# An antibody against a helix-and-loop surface of a TraR/DksA regulator

The surface this antibody covers is mostly helical, with leucines, alanines and a tryptophan-bearing loop at its centre and charged residues around the rim. It belongs to a TraR/DksA family transcriptional regulator from Gammaproteobacteria.

Target: MNANDTIREQLQSLAAELQHRLERISAHERHEEGPPSQDFAEQATERENDDVIGALAVDTRHQLGLVRKALERLDAGEYGLCVECGEPIAPARLAALPWAQLCVKCAAQREKR

Starting antibody Fv: VH: EVQLVESGGGLVQPGGSLRLSCAASGFTFDLYAMSWVRQAPGKGLEWVSVIIDEDSPDYADSVKGRFTISRHNSKNTLYLQMNSLRAEDTAVYYCARIDFSDSVWGQGTTVTVSS VL: DIVMTQSPSFLSASVGDRVTITCRASQGISILTLAWYQQKPGKAPKLLIYATALLHSGVPSRFSGSGSGTEFTLTISSLQPEDFATYYCQQLDSEARLTFGQGTKLEIK

Predicted starting complex, target first:
């Protein structure tokens, strides 16, 4: 088993966990009690809870997207190349952050923007 | 088995210098980022520095300008050059390989900065 | 820089208790890079949980983690005598910099 097979297994495990988490968040949303209350104070409270749950789902989908994109790049033979400049991403960076899409230089420039 | 062994700790006066070494074995050293983490007596863990490759060091604000992290990949050795030492730098210094899903730590080496 | 604040700083509990330790980040952080460590006196830290909720190899299933955004929790479902330790949350950012919480000391009655 080579280094890319190990990284693939890590990313696959992460994707499965994030998908599981997203399904639990979605099930929680579907089991929300009835339609929104007609009482104004209760509607505001329910909307705040809905907003928090929605933000968790958006965050989880975003992270799942990063992991799935890395898996797609592994399959396409593009993993480990910076999506901005095309240069190799340092192996030590990928070992620490296997979903990284940018080399250190391009990542730093994007943060300055 | 992966091992990290720190050395070079000791007693030093304020304003002095000390160089820590970390010998790595059991893994392909140049494929990993390496970190220094310290722990003052009775206190929590504090990140000090990381080096991704020879050209990508980074430092905590508390040590920036005074400490220099480096690595010699063919010797499997990580270094921390500590200059202008202060009493608050007194700590156990750990060498660590820290990734998102795994970590390996040495036993630590003690640095005491005192008159 | 991101500040990680744990609560409580000190916790005393009995064997068999369920305990929860909270970590709050000063700004939103990725669930992929949040980890929990256990440290016993005189020893180096040991990784328990990575990516918010994934158990590191050999960690008992009584340990679990959850959270997102700015709030994360470590839970021990049934406290054992060997769980006496200090616990740290840790964040690894996109530049491979680390941030630790201040720690939570757990004592067993």
């Amino acid at each position: 088993m080579n280094a890319n097979d190990t990284i693939r297994e890590q990313l696959q495990s992460l994707a499965a966990e994030l998908q599981h988490r997203l399904e639990r968040i979605s099930a929680h949303e579907r089991h929300e009690e009835g339609p929104p209350s007609q009482d104004f104070a209760e509607q505001a409270t329910e909307r705040e809870n809905d907003d928090v749950i929605g933000a968790l789902a958006v965050d989880t989908r975003h992270q799942l997207g990063l992991v799935r994109k890395a898996l797609e790049r592994l399959d396409a033979g593009e993993y480990g190349l910076c999506v901005e400049c095309g240069e190799p991403i340092a192996p030590a960076r990928l070992a620490a952050l296997p979903w990284a899409q940018l080399c250190v230089k391009c990542a730093a420039q994007r943060e300055k923007r | 088995e992966v091992q990290l062994v720190e050395s070079g700790g000791g007693l030093v006066q304020p304003g002095g210098s000390l160089r820590l070494s970390c010998a790595a074995s059991g893994f392909t050293f140049d494929l990993y980022a390496m970190s220094w983490v310290r722990q003052a007596p009775g206190k929590g863990l504090e990140w000090v520095s990381v080096i991704i490759d020879e050209d990508s060091p980074d430092y905590a604000d508390s040590v920036k300008g005074r400490f220099t992290i480096s690595r010699h990949n063919s010797k499997n050795t990580l270094y921390l050059q500590m200059n202008s030492l202060r009493a608050e730098d007194t700590a156990v210094y750990y060498c660590a390989r820290i990734d998102f899903s795994d970590s390996v730590w040495g036993q630590g080496t003690t640095v005491t900065v005192s008159s | 820089d991101i500040v990680m604040t744990q609560s409580p700083s000190f916790l005393s509990a009995s064997v068999g208790d369920r305990v929860t330790i909270t970590c709050r980040a000063s700004q939103g952080i990725s669930i992929l890079t949040l980890a929990w460590y256990q440290q016993k006196p005189g020893k180096a830290p040991k990784l328990l949980i990575y990516a918010t909720a994934l158990l590191h190899s050999g960690v008992p299933s009584r340990f679990s983690g959850s959270g997102s955004g700015t709030e994360f929790t470590l839970t021990i479902s049934s406290l054992q005598p060997e769980d006496f330790a200090t616990y740290y949350c840790q964040q690894l950012d996109s530049e491979a910099r680390l941030t630790f919480g201040q720690g939570t000391k757990l004592e067993i009655k």

Numbering runs sequentially along each chain. All structures and outcomes here are computed, and none has been checked by experiment. Each candidate modifies the working design, the best so far, and is compared with it.

## Around the central loop

The first candidate combines heavy-chain D53I with light-chain L92Y, and the predicted effect is strongly negative. D53 only grazed target A90, while L92 rested against target L97. No reliable binding mode emerges, so crowding by the larger tyrosine is only a guess.

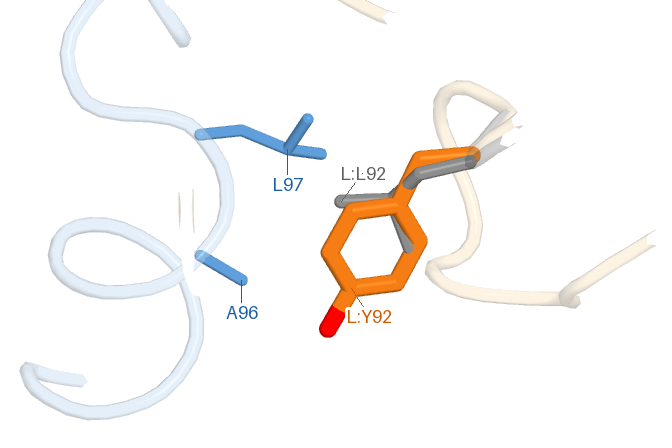
Light-chain L92Y overlaid on the earlier pose near target A96 and L97, with the old side chain gray, the new one orange and target residues blue. Here and below, any dashes link polar atoms that lie close in one sampled model; the text counts only contacts that most of the models share.

Heavy-chain Y32F and F100L with light-chain I31E are predicted to destabilize the complex greatly. Y32 lay against target A95, and I31 against L18 and Q63. F100 sat among target Q10, L14, A96, P98 and W99, with a backbone hydrogen bond to A96. The variant cannot be placed with confidence.

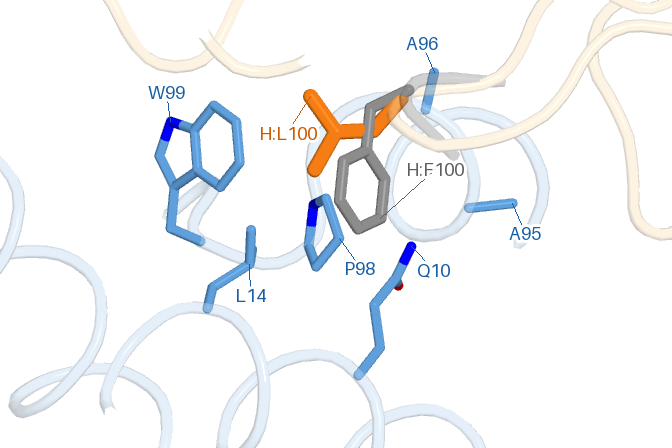
Heavy-chain F100L among target Q10, L14, P98 and W99.

Heavy-chain F100L and light-chain I31E, without Y32F, also come out far behind in the prediction. The pose is again uncertain. This pair is therefore enough to cause the loss, though its members' roles remain entangled.

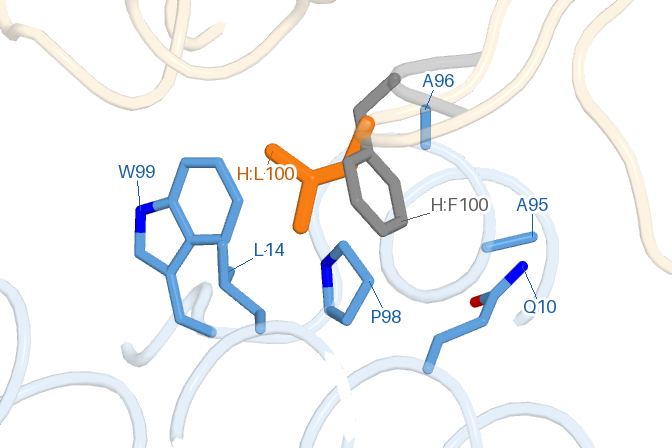
Heavy-chain F100L beside target A95, A96, P98 and W99.

The calculation heavily disfavors heavy-chain A33Y with light-chain E95R. A33 brushed target A92, and E95 sat near the like-charged target E111. Reversing that charge looks sensible, but with no dependable pose its effect cannot be separated from the tyrosine's bulk.

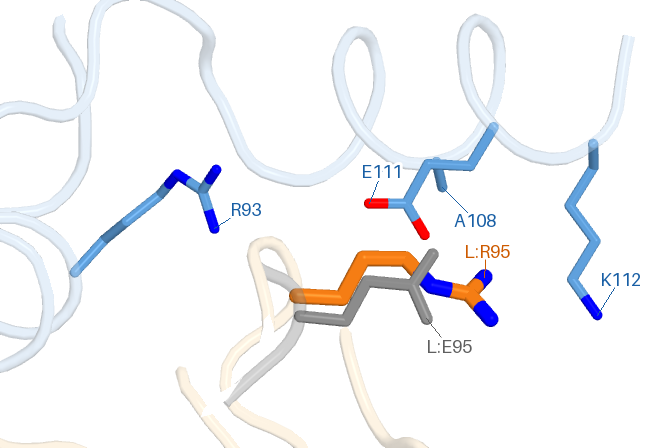
Light-chain E95R near target R93, A108 and E111.

Heavy-chain Y32F and I98R with light-chain E95R leave the modelled interface about level. F32 keeps the contact with target A95, R98 hardly reaches A96, and R95 finds no steady partner. Since E95R is tolerated here, A33Y becomes the likelier culprit in the previous candidate.

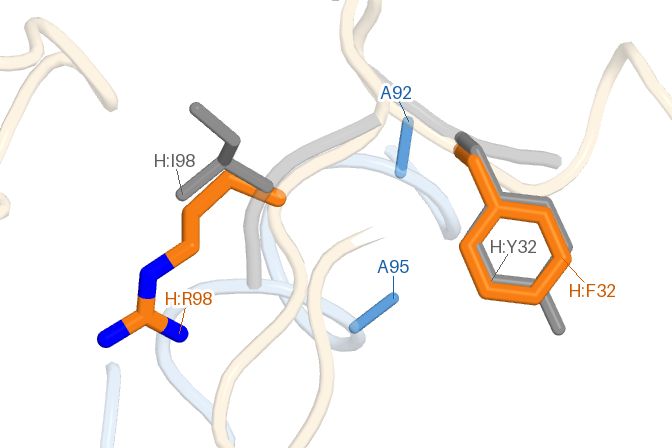
Heavy-chain Y32F and I98R near target A92 and A95.

With heavy-chain D99W and F100V, the modelled interface deteriorates sharply. D99 lay against target A95 and A96, beside the F100 ring. No convincing pose remains, perhaps because one position gains bulk while its neighbour loses reach.

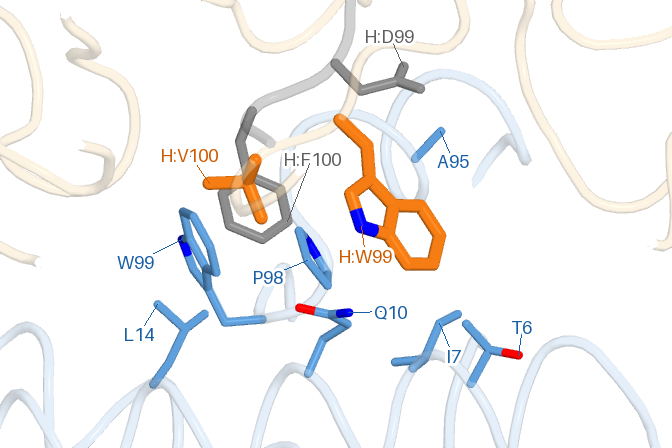
Heavy-chain D99W and F100V near target Q10, L14, A95 and W99.

Heavy-chain F100L with light-chain L92R comes out behind in the prediction. L100 still meets target Q10, L14, P98 and W99, but loses the contact and backbone bond with A96. R92 touches A96 and L97, bringing charge to a nonpolar patch. Either change could be responsible.

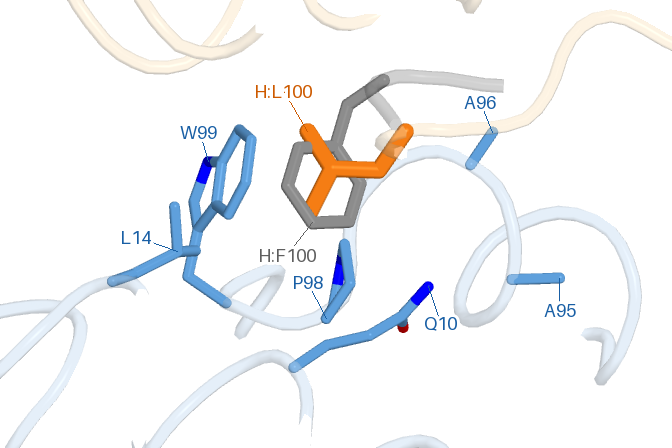
Heavy-chain F100L facing target Q10, L14, A96 and W99.

The predicted effect of heavy-chain Y32I with light-chain L92H is strongly negative. The original residues covered target A95 and L97, and their replacements yield no trustworthy pose. Every replacement of L92 has come in a losing candidate, suggesting that leucine suits this spot.

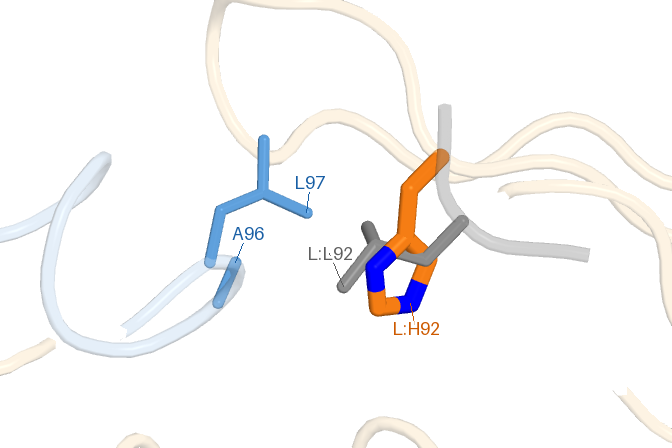
Light-chain L92H beside target A96 and L97.

## The helical face and its rim

Light-chain A53R and E95R make little difference to the prediction. R53 turns a faint contact with target E17 into a salt bridge, but approaches the positive target R24. R95 replaces repulsion with a salt bridge to E111. Exposed ion pairs compete with water, which may limit their value. The starting antibody remains the working design.

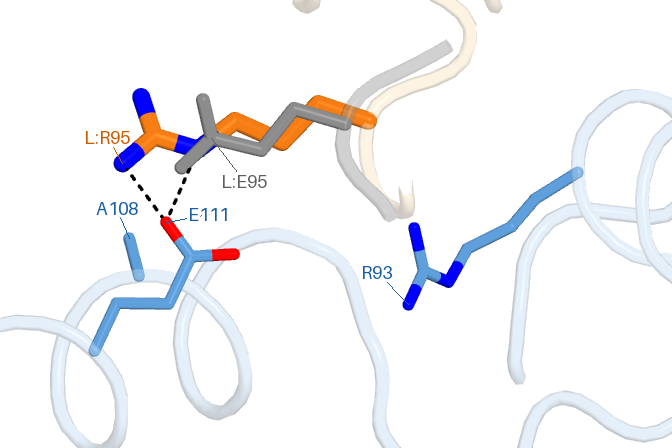
Light-chain E95R with target R93, A108 and E111.

Heavy-chain I98V with light-chain L32M is favored by the calculation and becomes the working design. V98, like the isoleucine, only skims target A96. M32 keeps target L14, Q63 and W99, though contacts with L18 and V67 drop away in this model. The backbone bond of heavy-chain F100 moves from target A96 to A95, and light-chain I31 reaches R21. Flexible methionine may let the loops settle, but neither change is tested alone.

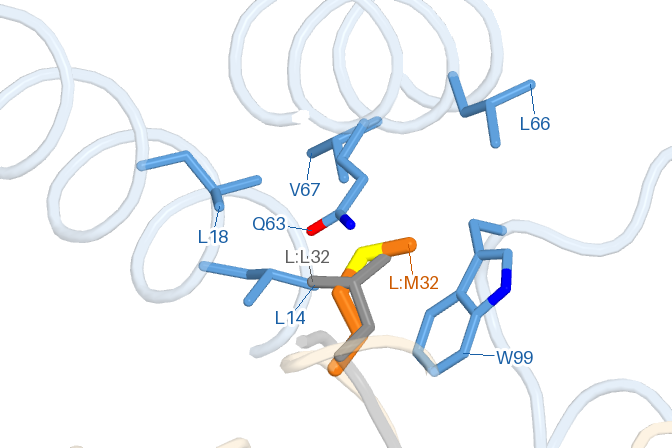
Light-chain L32M among target L14, L18, Q63, V67 and W99.

The modelled interface improves with heavy-chain L31N and D53E, and both are kept. N31 trades the leucine's contact with target P91 for lighter ones along P91, A92 and A95. The longer E53 now rests against target A90. Extra reach and a polar group at the edge may help, though these modest shifts explain little.

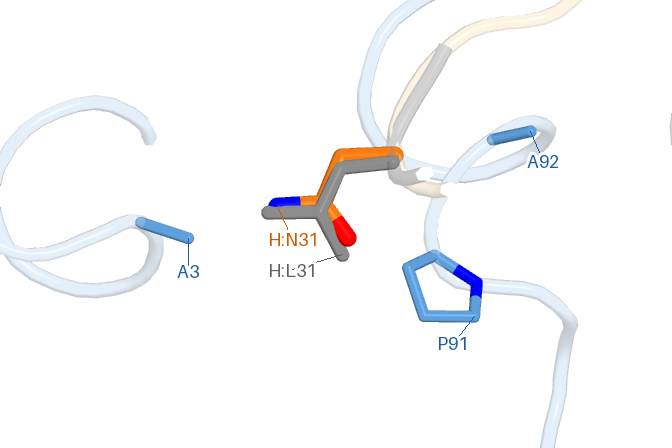
Heavy-chain L31N near target P91 and A92.

Light-chain I31E, S94E and E95L are predicted to stabilize the complex and join the working design. E31 retains target L18 while adding a salt bridge to R21 and a hydrogen bond to T60. E94 keeps its backbone bond to target R93 and adds a salt bridge there, giving up serine's bond to E111. L95 removes an acid near E111 and covers target A107 and A108. Light-chain R97 now pairs with E111, although light-chain D93 also sits close to that like charge.

The credit belongs to the set. I31E appeared in earlier losses alongside heavy-chain F100L, so its effect may depend on its company.

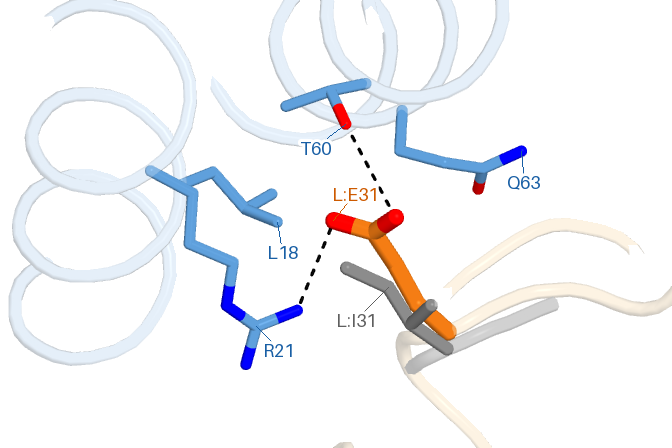
Light-chain I31E with target L18, R21, T60 and Q63.

## Where the antibody loops meet the core and edges

Heavy-chain D99L with light-chain A51Y comes out far behind in the prediction. L99 leans more firmly on target A95. Y51 reaches target L14 but loses the alanine's backbone hydrogen bond to R21. The contacts of light-chain M32 with L18 and heavy-chain N31 with P91, both present in the working design, also disappear. The added bulk may prop the interface apart.

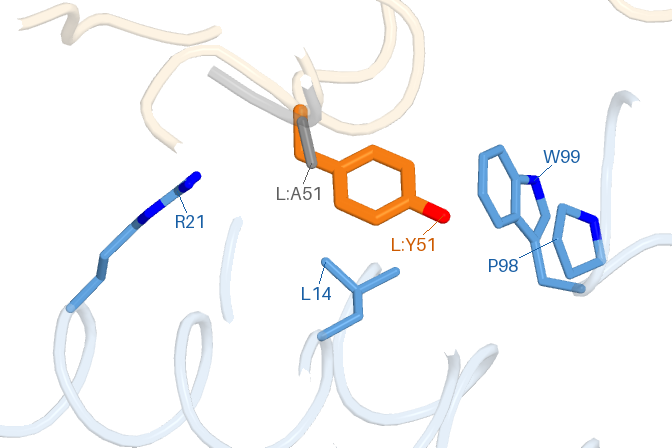
Light-chain A51Y near target L14, R21, P98 and W99.

The calculation is essentially indifferent to light-chain S30N and D93G, and neither is kept. N30 preserves the hydrogen bond to target Q63. G93 removes the like charge near target E111, but light-chain R97 loses its salt bridge there, so the effects may cancel.

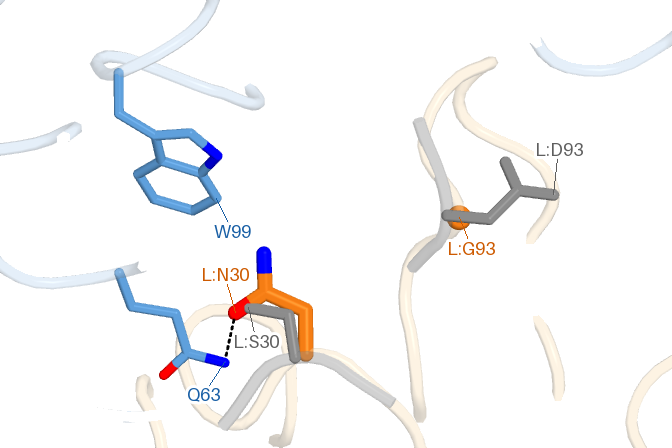
Light-chain S30N and D93G, with target Q63 and W99.

Heavy-chain D30Q and Y32F with light-chain R97P are predicted to destabilize the complex. Q30 loses a faint contact with target A92, while F32 still covers A95. P97 cannot pair with target E111, and heavy-chain I52 loses R93. The previous candidate shed the same salt bridge without a net cost, so proline's backbone constraint may matter too.

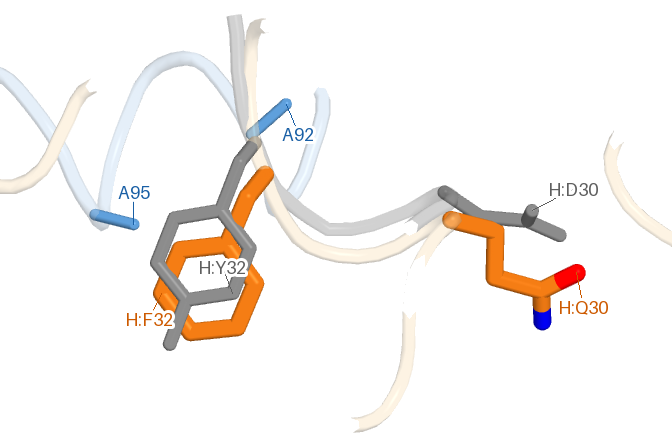
Heavy-chain Y32F and D30Q near target A92 and A95.

Light-chain M32F with A51Q is strongly disfavored by the calculation. F32 meets the same target residues that methionine now does: L14, L18, Q63, V67 and W99. Q51 keeps the backbone bond to R21. Heavy-chain N31 loses P91, and the heavy-chain F100 backbone bond returns to A96. These contacts hardly explain so large a drop, though both changes add bulk.

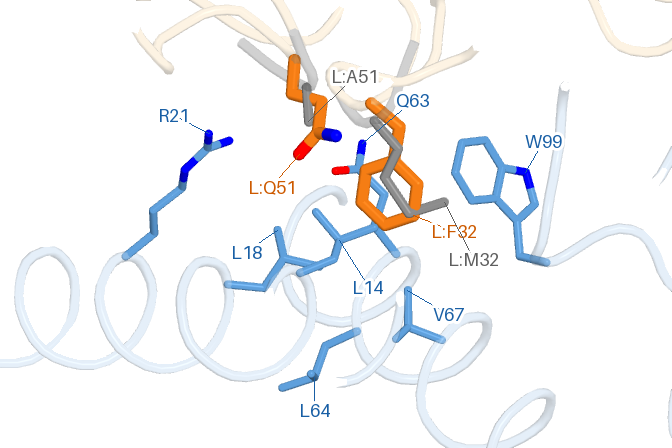
Light-chain M32F and A51Q near target L14, L18, R21 and W99.

The modelled interface deteriorates greatly with heavy-chain I52V, D99E and F100V. V52 retains target A92 and R93, and E99 rests more closely on A95 and A96. V100 keeps P98 and W99 and bonds to the A96 backbone instead of A95, but no longer reaches Q10 or L14. The missing ring is the likeliest cause, since every candidate that replaces F100 falls behind.

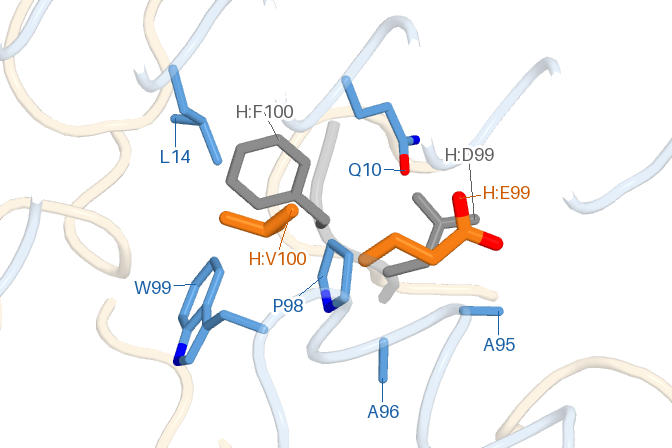
Heavy-chain F100V and D99E near target Q10, L14, P98 and W99.

## What the target wants

The best design carries heavy-chain L31N, D53E and I98V with light-chain I31E, L32M, S94E and E95L. It comes out far ahead of the start in the prediction, with a confidently modelled interface.

Final design: VH: EVQLVESGGGLVQPGGSLRLSCAASGFTFDNYAMSWVRQAPGKGLEWVSVIIEEDSPDYADSVKGRFTISRHNSKNTLYLQMNSLRAEDTAVYYCARVDFSDSVWGQGTTVTVSS VL: DIVMTQSPSFLSASVGDRVTITCRASQGISEMTLAWYQQKPGKAPKLLIYATALLHSGVPSRFSGSGSGTEFTLTISSLQPEDFATYYCQQLDELARLTFGQGTKLEIK

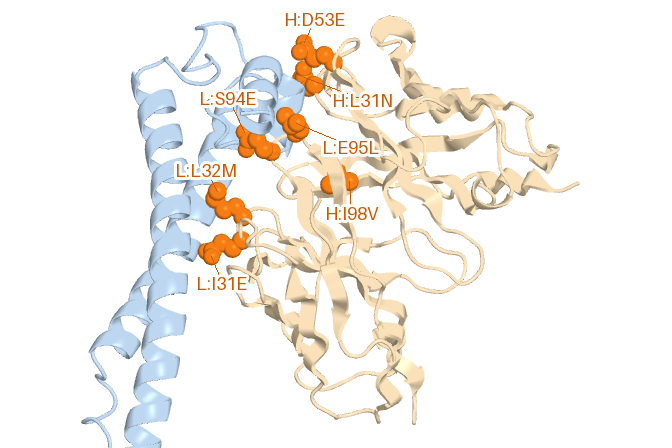
The final complex, with the target pale blue, the binder pale orange and side chains that differ from the start as orange spheres.

At the core, the predictions favor phenylalanine at heavy-chain 100, spanning target L14, P98 and W99, and flexible methionine at light-chain 32 between L14, V67 and W99. Leucine at light-chain 92 suits target A96 and L97, while a ring at heavy-chain 32 covers A95. Small polar residues at heavy-chain 101 and light-chain 30 bond to target Q10 and Q63.

At the rim, they favor glutamates at light-chain 31 and 94 facing target R21 and R93, leucine at light-chain 95 over A107 and A108, and arginine at light-chain 97 beside E111. Asparagine at heavy-chain 31 and glutamate at heavy-chain 53 suit the edge by target P91 and A90.

They disfavor candidates that shrink heavy-chain F100, enlarge heavy-chain A33, heavy-chain D99 or light-chain A51, or put proline at light-chain 97. Because changes always came in groups, each of these preferences remains an inference.